Designing a Minibinder for a Mycobacterial DUF899 Protein

How does a small protein hold a site that mixes strand edges, oily side chains and charged loops? Backbone groups need hydrogen-bond partners, nonpolar surfaces need cover, and any charge taken out of water needs compensation. Our target, a DUF899 domain-containing protein from Mycobacteriaceae, poses all these problems to a 68-residue minibinder.

The target sequence is: MWIDAIDAGCPSCTAAADLTFTEGDRKLLHGKGVTFACVSRAPYESIARYRDQHGWTFPWYSSRDGDFTYDFHVTLDPARAPIEYNYKSLDELHADGWTDDDLRGDWPGASVFLRHGDEVFHTYSAYARGLDHSAVGYPFLDLTPYGRQEPWEDSPAGWPQGGPVVGRPVGDCCEG

The starting design, our first lead, is: QEDKTLTLTQGDQTLTIILLADGRVYTIDRDGNPDPSLVTIIINIPLFDPDDPLYDPERQREAYRRHF

Here is the predicted structure of the unmutated complex.
């Protein structure tokens, strides 16, 4: 059962964090003047517990007392603000099959900020499947005969197939 | 649109982001100095407290499965 992971966060986001910002990637980025941090609305104590459970060491801030995740469109709450996600309006999201229940809660996204002198600029944001190219494993899967092995693709009988967290070999996973 | 200050916390450490009305963004470390990084990437990872009114693990799990 994934109770702790499901109750605390997004399993696909967890897999992406494992794949996207390893210690080696962080060293490369820092050497080029690039840093990164994660943000969640949860209180910092919850964030620290979740980070420790997964062995992550990168910076992770709480936005609980502020508006960051609303302002950058990764918290959806129609009681607070009109719905917008992945550059789509409510009507566009409904047309893409998003239900009203989907449109309440927190969703993954990344925002990029550039320093020039004493000024910093928001330059880019990516959401949802727009983040797929950040996961290093996907380009390697694209080289293989059956590609990413997503649920809608064909694979031979018995071949692993599913979303990002399904079909991963268990042998290098720390099950707890 | 007026300037807006956003505060992010990590224990007793803070990162302050200032959104200027002209679209510029400004980050300040704890000592009031500009963050020295040339580029900063901030990634939202959904993580909820069980007491959060938006927290509903079964709904969110199903929504993530439909869309990711």
């Amino acid at each position: 059962m994934w109770i702790d992971a499901i109750d605390a966060g997004c399993p696909s986001c967890t897999a992406a964090a494992d794949l996207t910002f390893t210690e080696g990637d962080r060293k490369l980025l820092h050497g080029k003047g690039v840093t990164f941090a994660c943000v969640s609305r949860a209180p910092y104590e919850s964030i620290a517990r979740y980070r420790d459970q997964h062995g992550w060491t990168f910076p992770w801030y709480s936005s609980r007392d502020g508006d960051f995740t609303y302002d950058f469109h990764v918290t959806l709450d129609p009681a607070r603000a009109p719905i917008e996600y992945n550059y789509k309006s409510l009507d566009e999201l409904h047309a893409d099959g998003w239900t009203d229940d989907d449109l309440r809660g927190d969703w993954p996204g990344a925002s990029v900020f550039l320093r020039h002198g004493d000024e910093v600029f928001h330059t880019y944001s990516a959401y949802a499947r727009g983040l797929d190219h950040s996961a290093v494993g996907y380009p390697f899967l694209d080289l293989t005969p059956y590609g990413r092995q997503e649920p809608w693709e064909d694979s031979p009988a018995g071949w692993p197939q599913g979303g990002p967290v399904v079909g991963r070999p268990v042998g290098d996973c720390c099950e707890g | 649109q007026e300037d807006k200050t956003l505060t992010l916390t990590q224990g007793d450490q803070t990162l302050t982001i200032i959104l200027l009305a002209d679209g510029r963004v400004y980050t300040i470390d704890r000592d009031g100095n500009p963050d020295p990084s040339l580029v900063t990437i901030i990634i939202n990872i959904p993580l909820f407290d069980p007491d959060d009114p938006l927290y509903d693990p079964e709904r969110q799990r199903e929504a993530y499965r439909r869309h990711f």

Structures and binding outcomes alike are predictions from a modelled interface, not measurements.

Binder V25, in a loop, rests against target F113, V120, F121 and H122. What should we expect of V25T? Binding is likely comparable to that of the current lead, which stays. Threonine loses F121 and H122 but retains the others, along with a backbone hydrogen bond to V120. Its similar branched shape probably suffices.

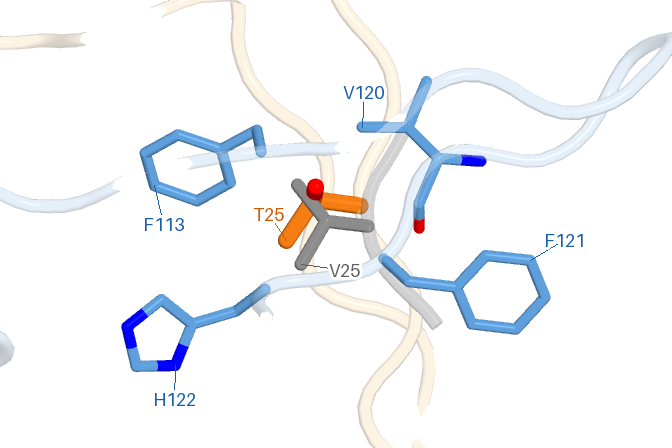
V25T beside target F113, V120, F121 and H122, with the old side chain gray, the new one orange and target residues blue. In every panel, a dashed line is a polar contact in that particular model; the text goes by what most predictions agree on, which may be fewer bonds.

Binder L47, a loop residue, touches target A8, S40, I47, Y50 and W60. If we made L47Y, would binding suffer? No, it is predicted to hold steady, and we keep leucine. Tyrosine lies against target A42, S46, I47 and Y50 and preserves a backbone bond to A42, apparently trading one set of contacts for an equivalent one.

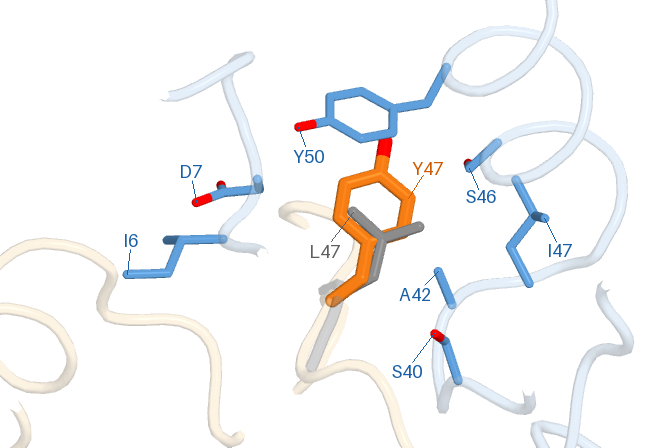
L47Y with target A42, S46, I47 and Y50 among its neighbors.

Binder I42 sits in the fourth strand, against target V39, F68 and F113. Is I42N bad news? Yes, predicted binding suffers, and we drop the variant. It has no reliable modelled pose, so we can only infer the cause: an amide among oily side chains gives up water without finding replacement partners.

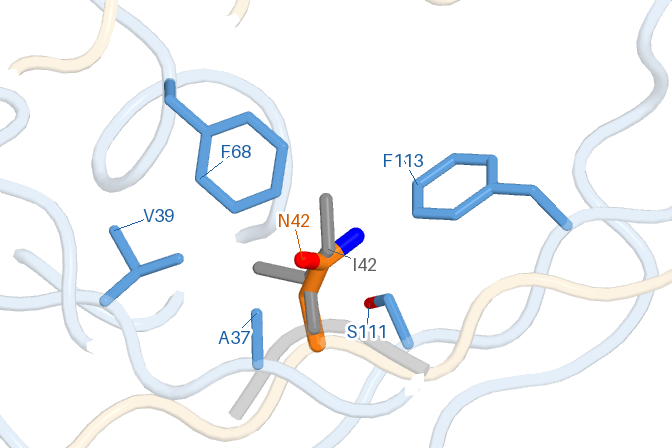
I42N near target V39, F68 and F113.

Binder L19, on the second strand, leans on target F72. Is L19S predicted to bind more strongly? No, it appears comparable, and the lead is unchanged. Serine makes no lasting contact with the target, suggesting that this nonpolar contact contributes little.

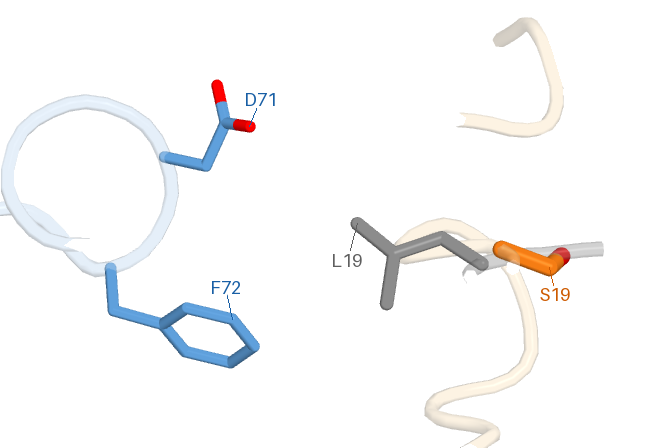
L19S near target D71 and F72.

Binder P46, in the loop after the fourth strand, nestles among target C10, C13, D106, W107 and P108. With P46K, does binding drop? Yes, it is predicted to drop, so proline stays. The variant cannot be placed with confidence. Lysine may be too long and charged for this niche, and it lacks the ring that restrains the backbone.

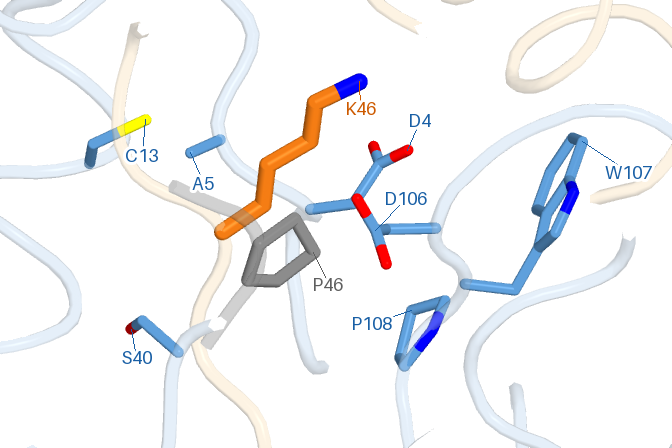
P46K near target C13, D106, W107 and P108.

Next door, binder I45 touches target C38 and W60, while its backbone bonds to V39 and S40. What is the expected outcome of I45M? Binding is likely much improved, and this variant becomes the current lead. Methionine keeps those interactions and also reaches target C13, A17 and W56. Its longer, unbranched side chain probably fills nonpolar space that isoleucine leaves empty. Contacts shift elsewhere too: binder Q10 gains a hydrogen bond to target R51, while binder R24 loses its salt bridge to target E119.

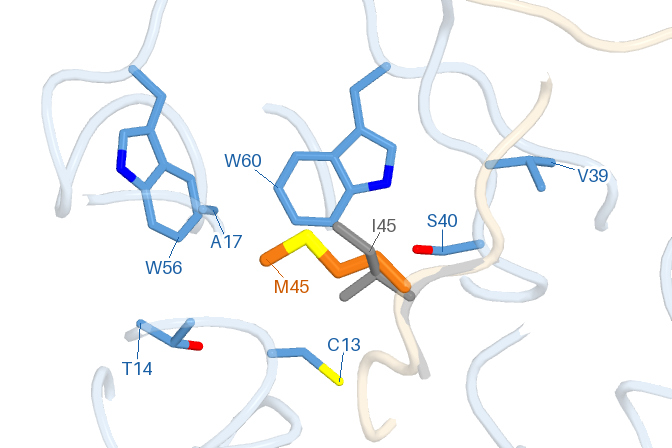
I45M among target C13, A17, W56 and W60.

That Q10, on the binder's first strand, also lies against target Y44, W60 and Y61 and bonds to the backbone of W60. Would Q10E make binding suffer? Yes, predicted binding suffers badly, and we keep glutamine. No dependable pose emerges. Although a negative charge might seem to suit target R51, glutamate cannot donate a hydrogen bond as glutamine does, and it may be costly to bury against aromatic rings.

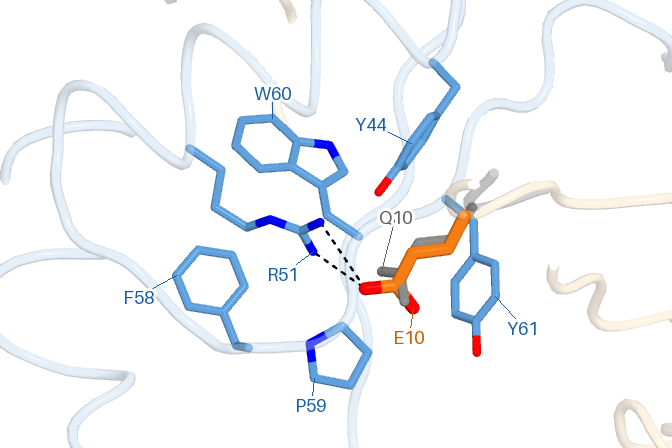
Q10E near target Y44, R51, W60 and Y61.

Binder R24, in a loop, now only grazes target V120 and F121. Does R24F spell trouble? Yes, predicted binding falls sharply, and arginine remains. The variant's placement is uncertain, and such faint original contacts do not explain so large a loss.

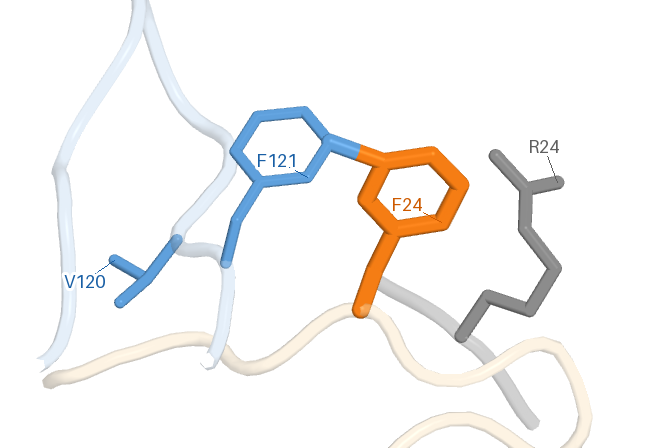
R24F beside target V120 and F121.

In the current lead, binder L47 touches target A8, A42, S46, I47 and Y50. Should L47M bind more strongly? No, it is predicted to bind far more weakly, so leucine stays. Methionine exchanges target A8 and S46 for S40 and W60, which hardly accounts for the result. Perhaps its flexibility steadies the loop less well than leucine or tyrosine, though tyrosine was tried in an earlier lead.

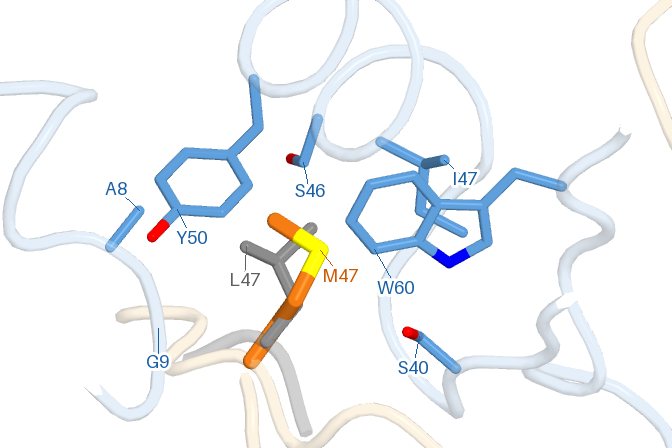
L47M among target S40, I47, Y50 and W60.

Binder R30, on the third strand, hydrogen-bonds to target Y61. Consider R30K: does binding fall? Yes, steeply in the prediction, and we discard it. No trustworthy pose results. Lysine preserves the charge, so the reach and bonding geometry of arginine's flat guanidinium group may be what matters.

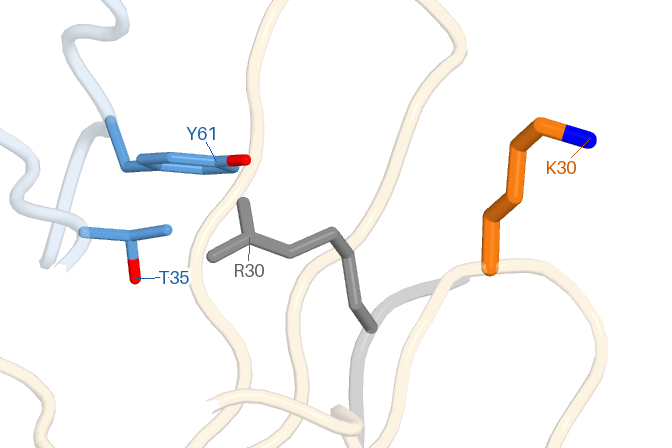
R30K, laid onto the earlier design's pose, near target T35 and Y61.

Binder L38, just before the fourth strand, covers target G33 and makes backbone bonds to G33 and R115. How should L38D compare with the current lead? Binding is likely much impaired, and leucine is retained. The backbone bonds survive, but the packing against G33 goes, as does the distant bond from binder Q10 to target R51. A short, charged side chain is probably poor cover here.

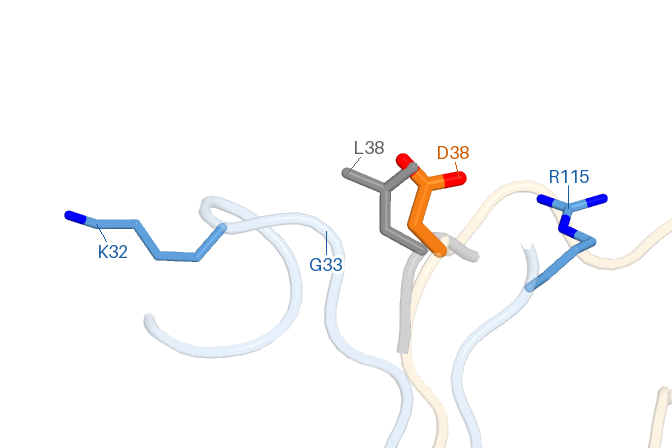
L38D near target K32, G33 and R115.

On the binder's helix, R66 forms a salt bridge with target D102. If we made R66Q, would binding weaken? Yes, by a large predicted margin, so arginine stays. Glutamine only brushes D102. Losing the charge pair is the likely cause, although contacts around binder V25 also rearrange.

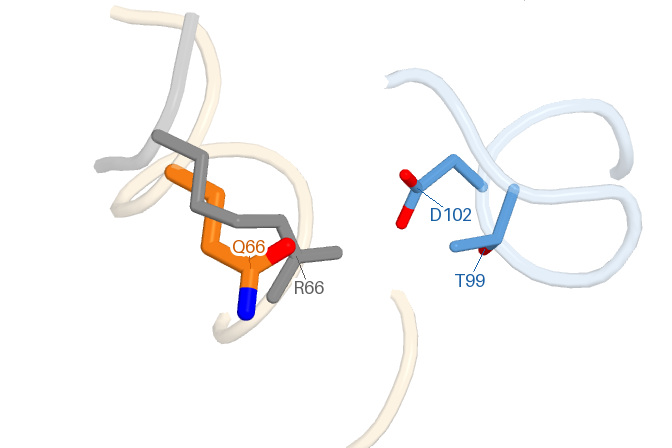
R66Q near target T99 and D102.

On the same helix, binder R59 lies along target D101 and R104 and bonds to their backbones, despite sharing the charge of R104. Is R59S bad news? Yes, predicted binding suffers greatly, and we pass over it. Serine holds no steady contact, and binder Q10 loses its hydrogen bonds as well. Arginine's reach to that backbone seems to outweigh any repulsion.

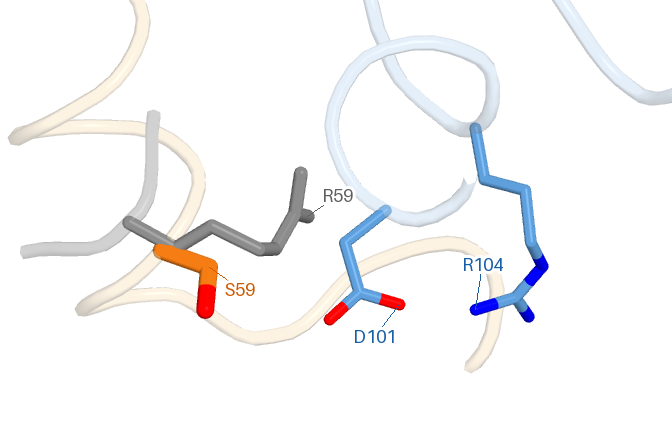
R59S near target D101 and R104.

Binder D29, on the third strand, has no persistent target contact. Is D29E predicted to bind more strongly? Yes, it appears to, and it joins I45M in the current lead. Glutamate makes no persistent contact either, so the interface offers no explanation. It generally suits strands better than aspartate and might steady the binder's own fold.

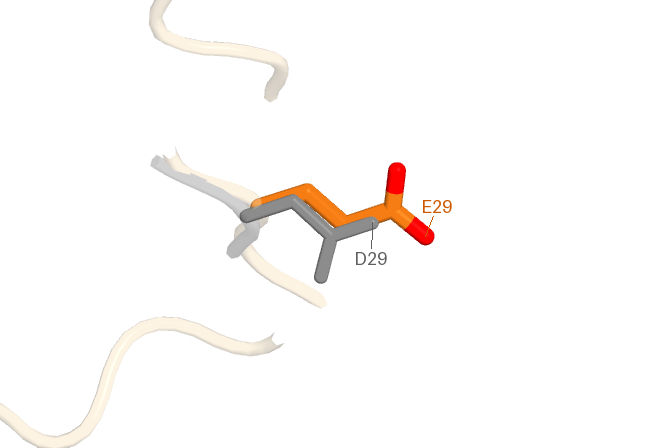
D29E, with no target residue close enough to be drawn.

Binder T40, in the fourth strand, touches target T35 and pairs its backbone with F113. With T40H, does binding drop? No, it is predicted to hold steady, and we keep threonine. Histidine adds packing against F113, and binder I43 picks up target A110, to no evident benefit. The preserved backbone pairing may matter more.

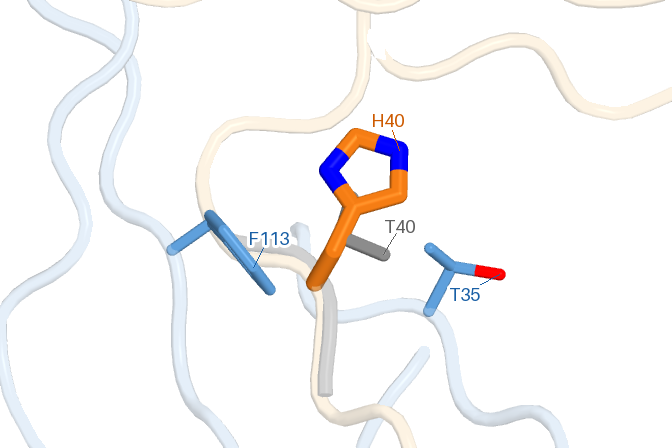
T40H beside target T35 and F113.

Binder M45 now contacts target C13, A17, F21, C38, W56, F58 and W60. What do we expect of M45F? Binding is likely comparable, and methionine stays. The ring gives up target A17, F21 and F58 but gains T14 and Y50. Like methionine, and unlike isoleucine, it reaches C13 and W56, suggesting that nonpolar reach counts for more than exact shape.

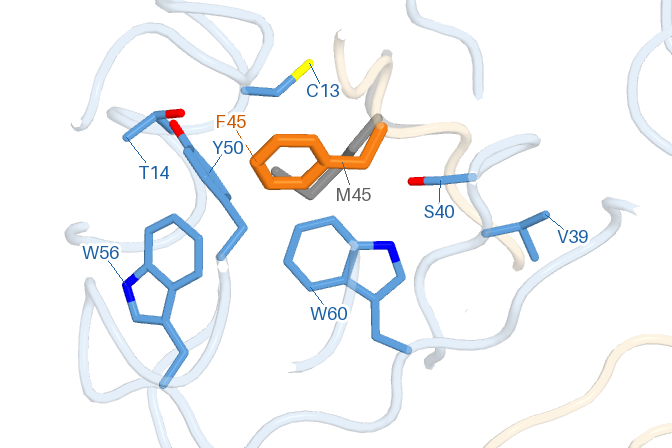
M45F among target C13, T14, Y50, W56 and W60.

Binder A63, on the helix, faces target D102 and W107. Would binding suffer with A63V? No, it should hold steady in the model, and alanine remains. Valine additionally touches target W98, while binder Y64 loses its hydrogen bond to the backbone of target D106. Such gains and losses may cancel.

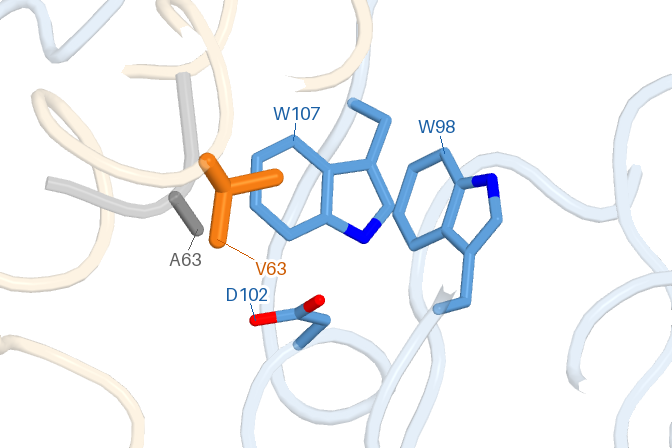
A63V beside target W98, D102 and W107.

The best design overall carries I45M and D29E, and is predicted to bind far better than the start, with a confidently modelled interface.

Its sequence is: QEDKTLTLTQGDQTLTIILLADGRVYTIERDGNPDPSLVTIIINMPLFDPDDPLYDPERQREAYRRHF

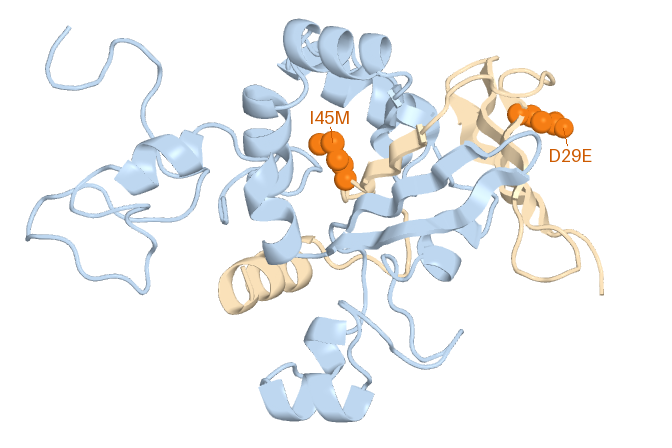
The final complex, with the target pale blue, the binder pale orange and the side chains changed by I45M and D29E as orange spheres.

So what does this target want? The predictions favor a binder strand, residues 39 to 44, that pairs its backbone with target G33 to V39 on one side and G109 to F113 on the other. Along and beside it, they favor nonpolar side chains: leucine at binder position 38, isoleucine at 42, methionine or phenylalanine at 45 reaching toward target C13 and W56, and proline at 46. Position 47 takes leucine, or tyrosine in the starting design.

Around that core, the predictions favor binder Q10 against the target's aromatic patch, binder R30 at target Y61, binder R59 at the backbone of target D101 and R104, and binder R66 paired with target D102. They also prefer arginine at binder position 24 and glutamate at 29, for reasons the contacts leave open. Binder positions 19, 25, 40 and 63 tolerate the substitutions tried.

The predictions warn against polar or charged groups at binder positions 38, 42 and 46, an acid at 10, methionine at 47, and replacing those arginines, even with lysine in the case of R30.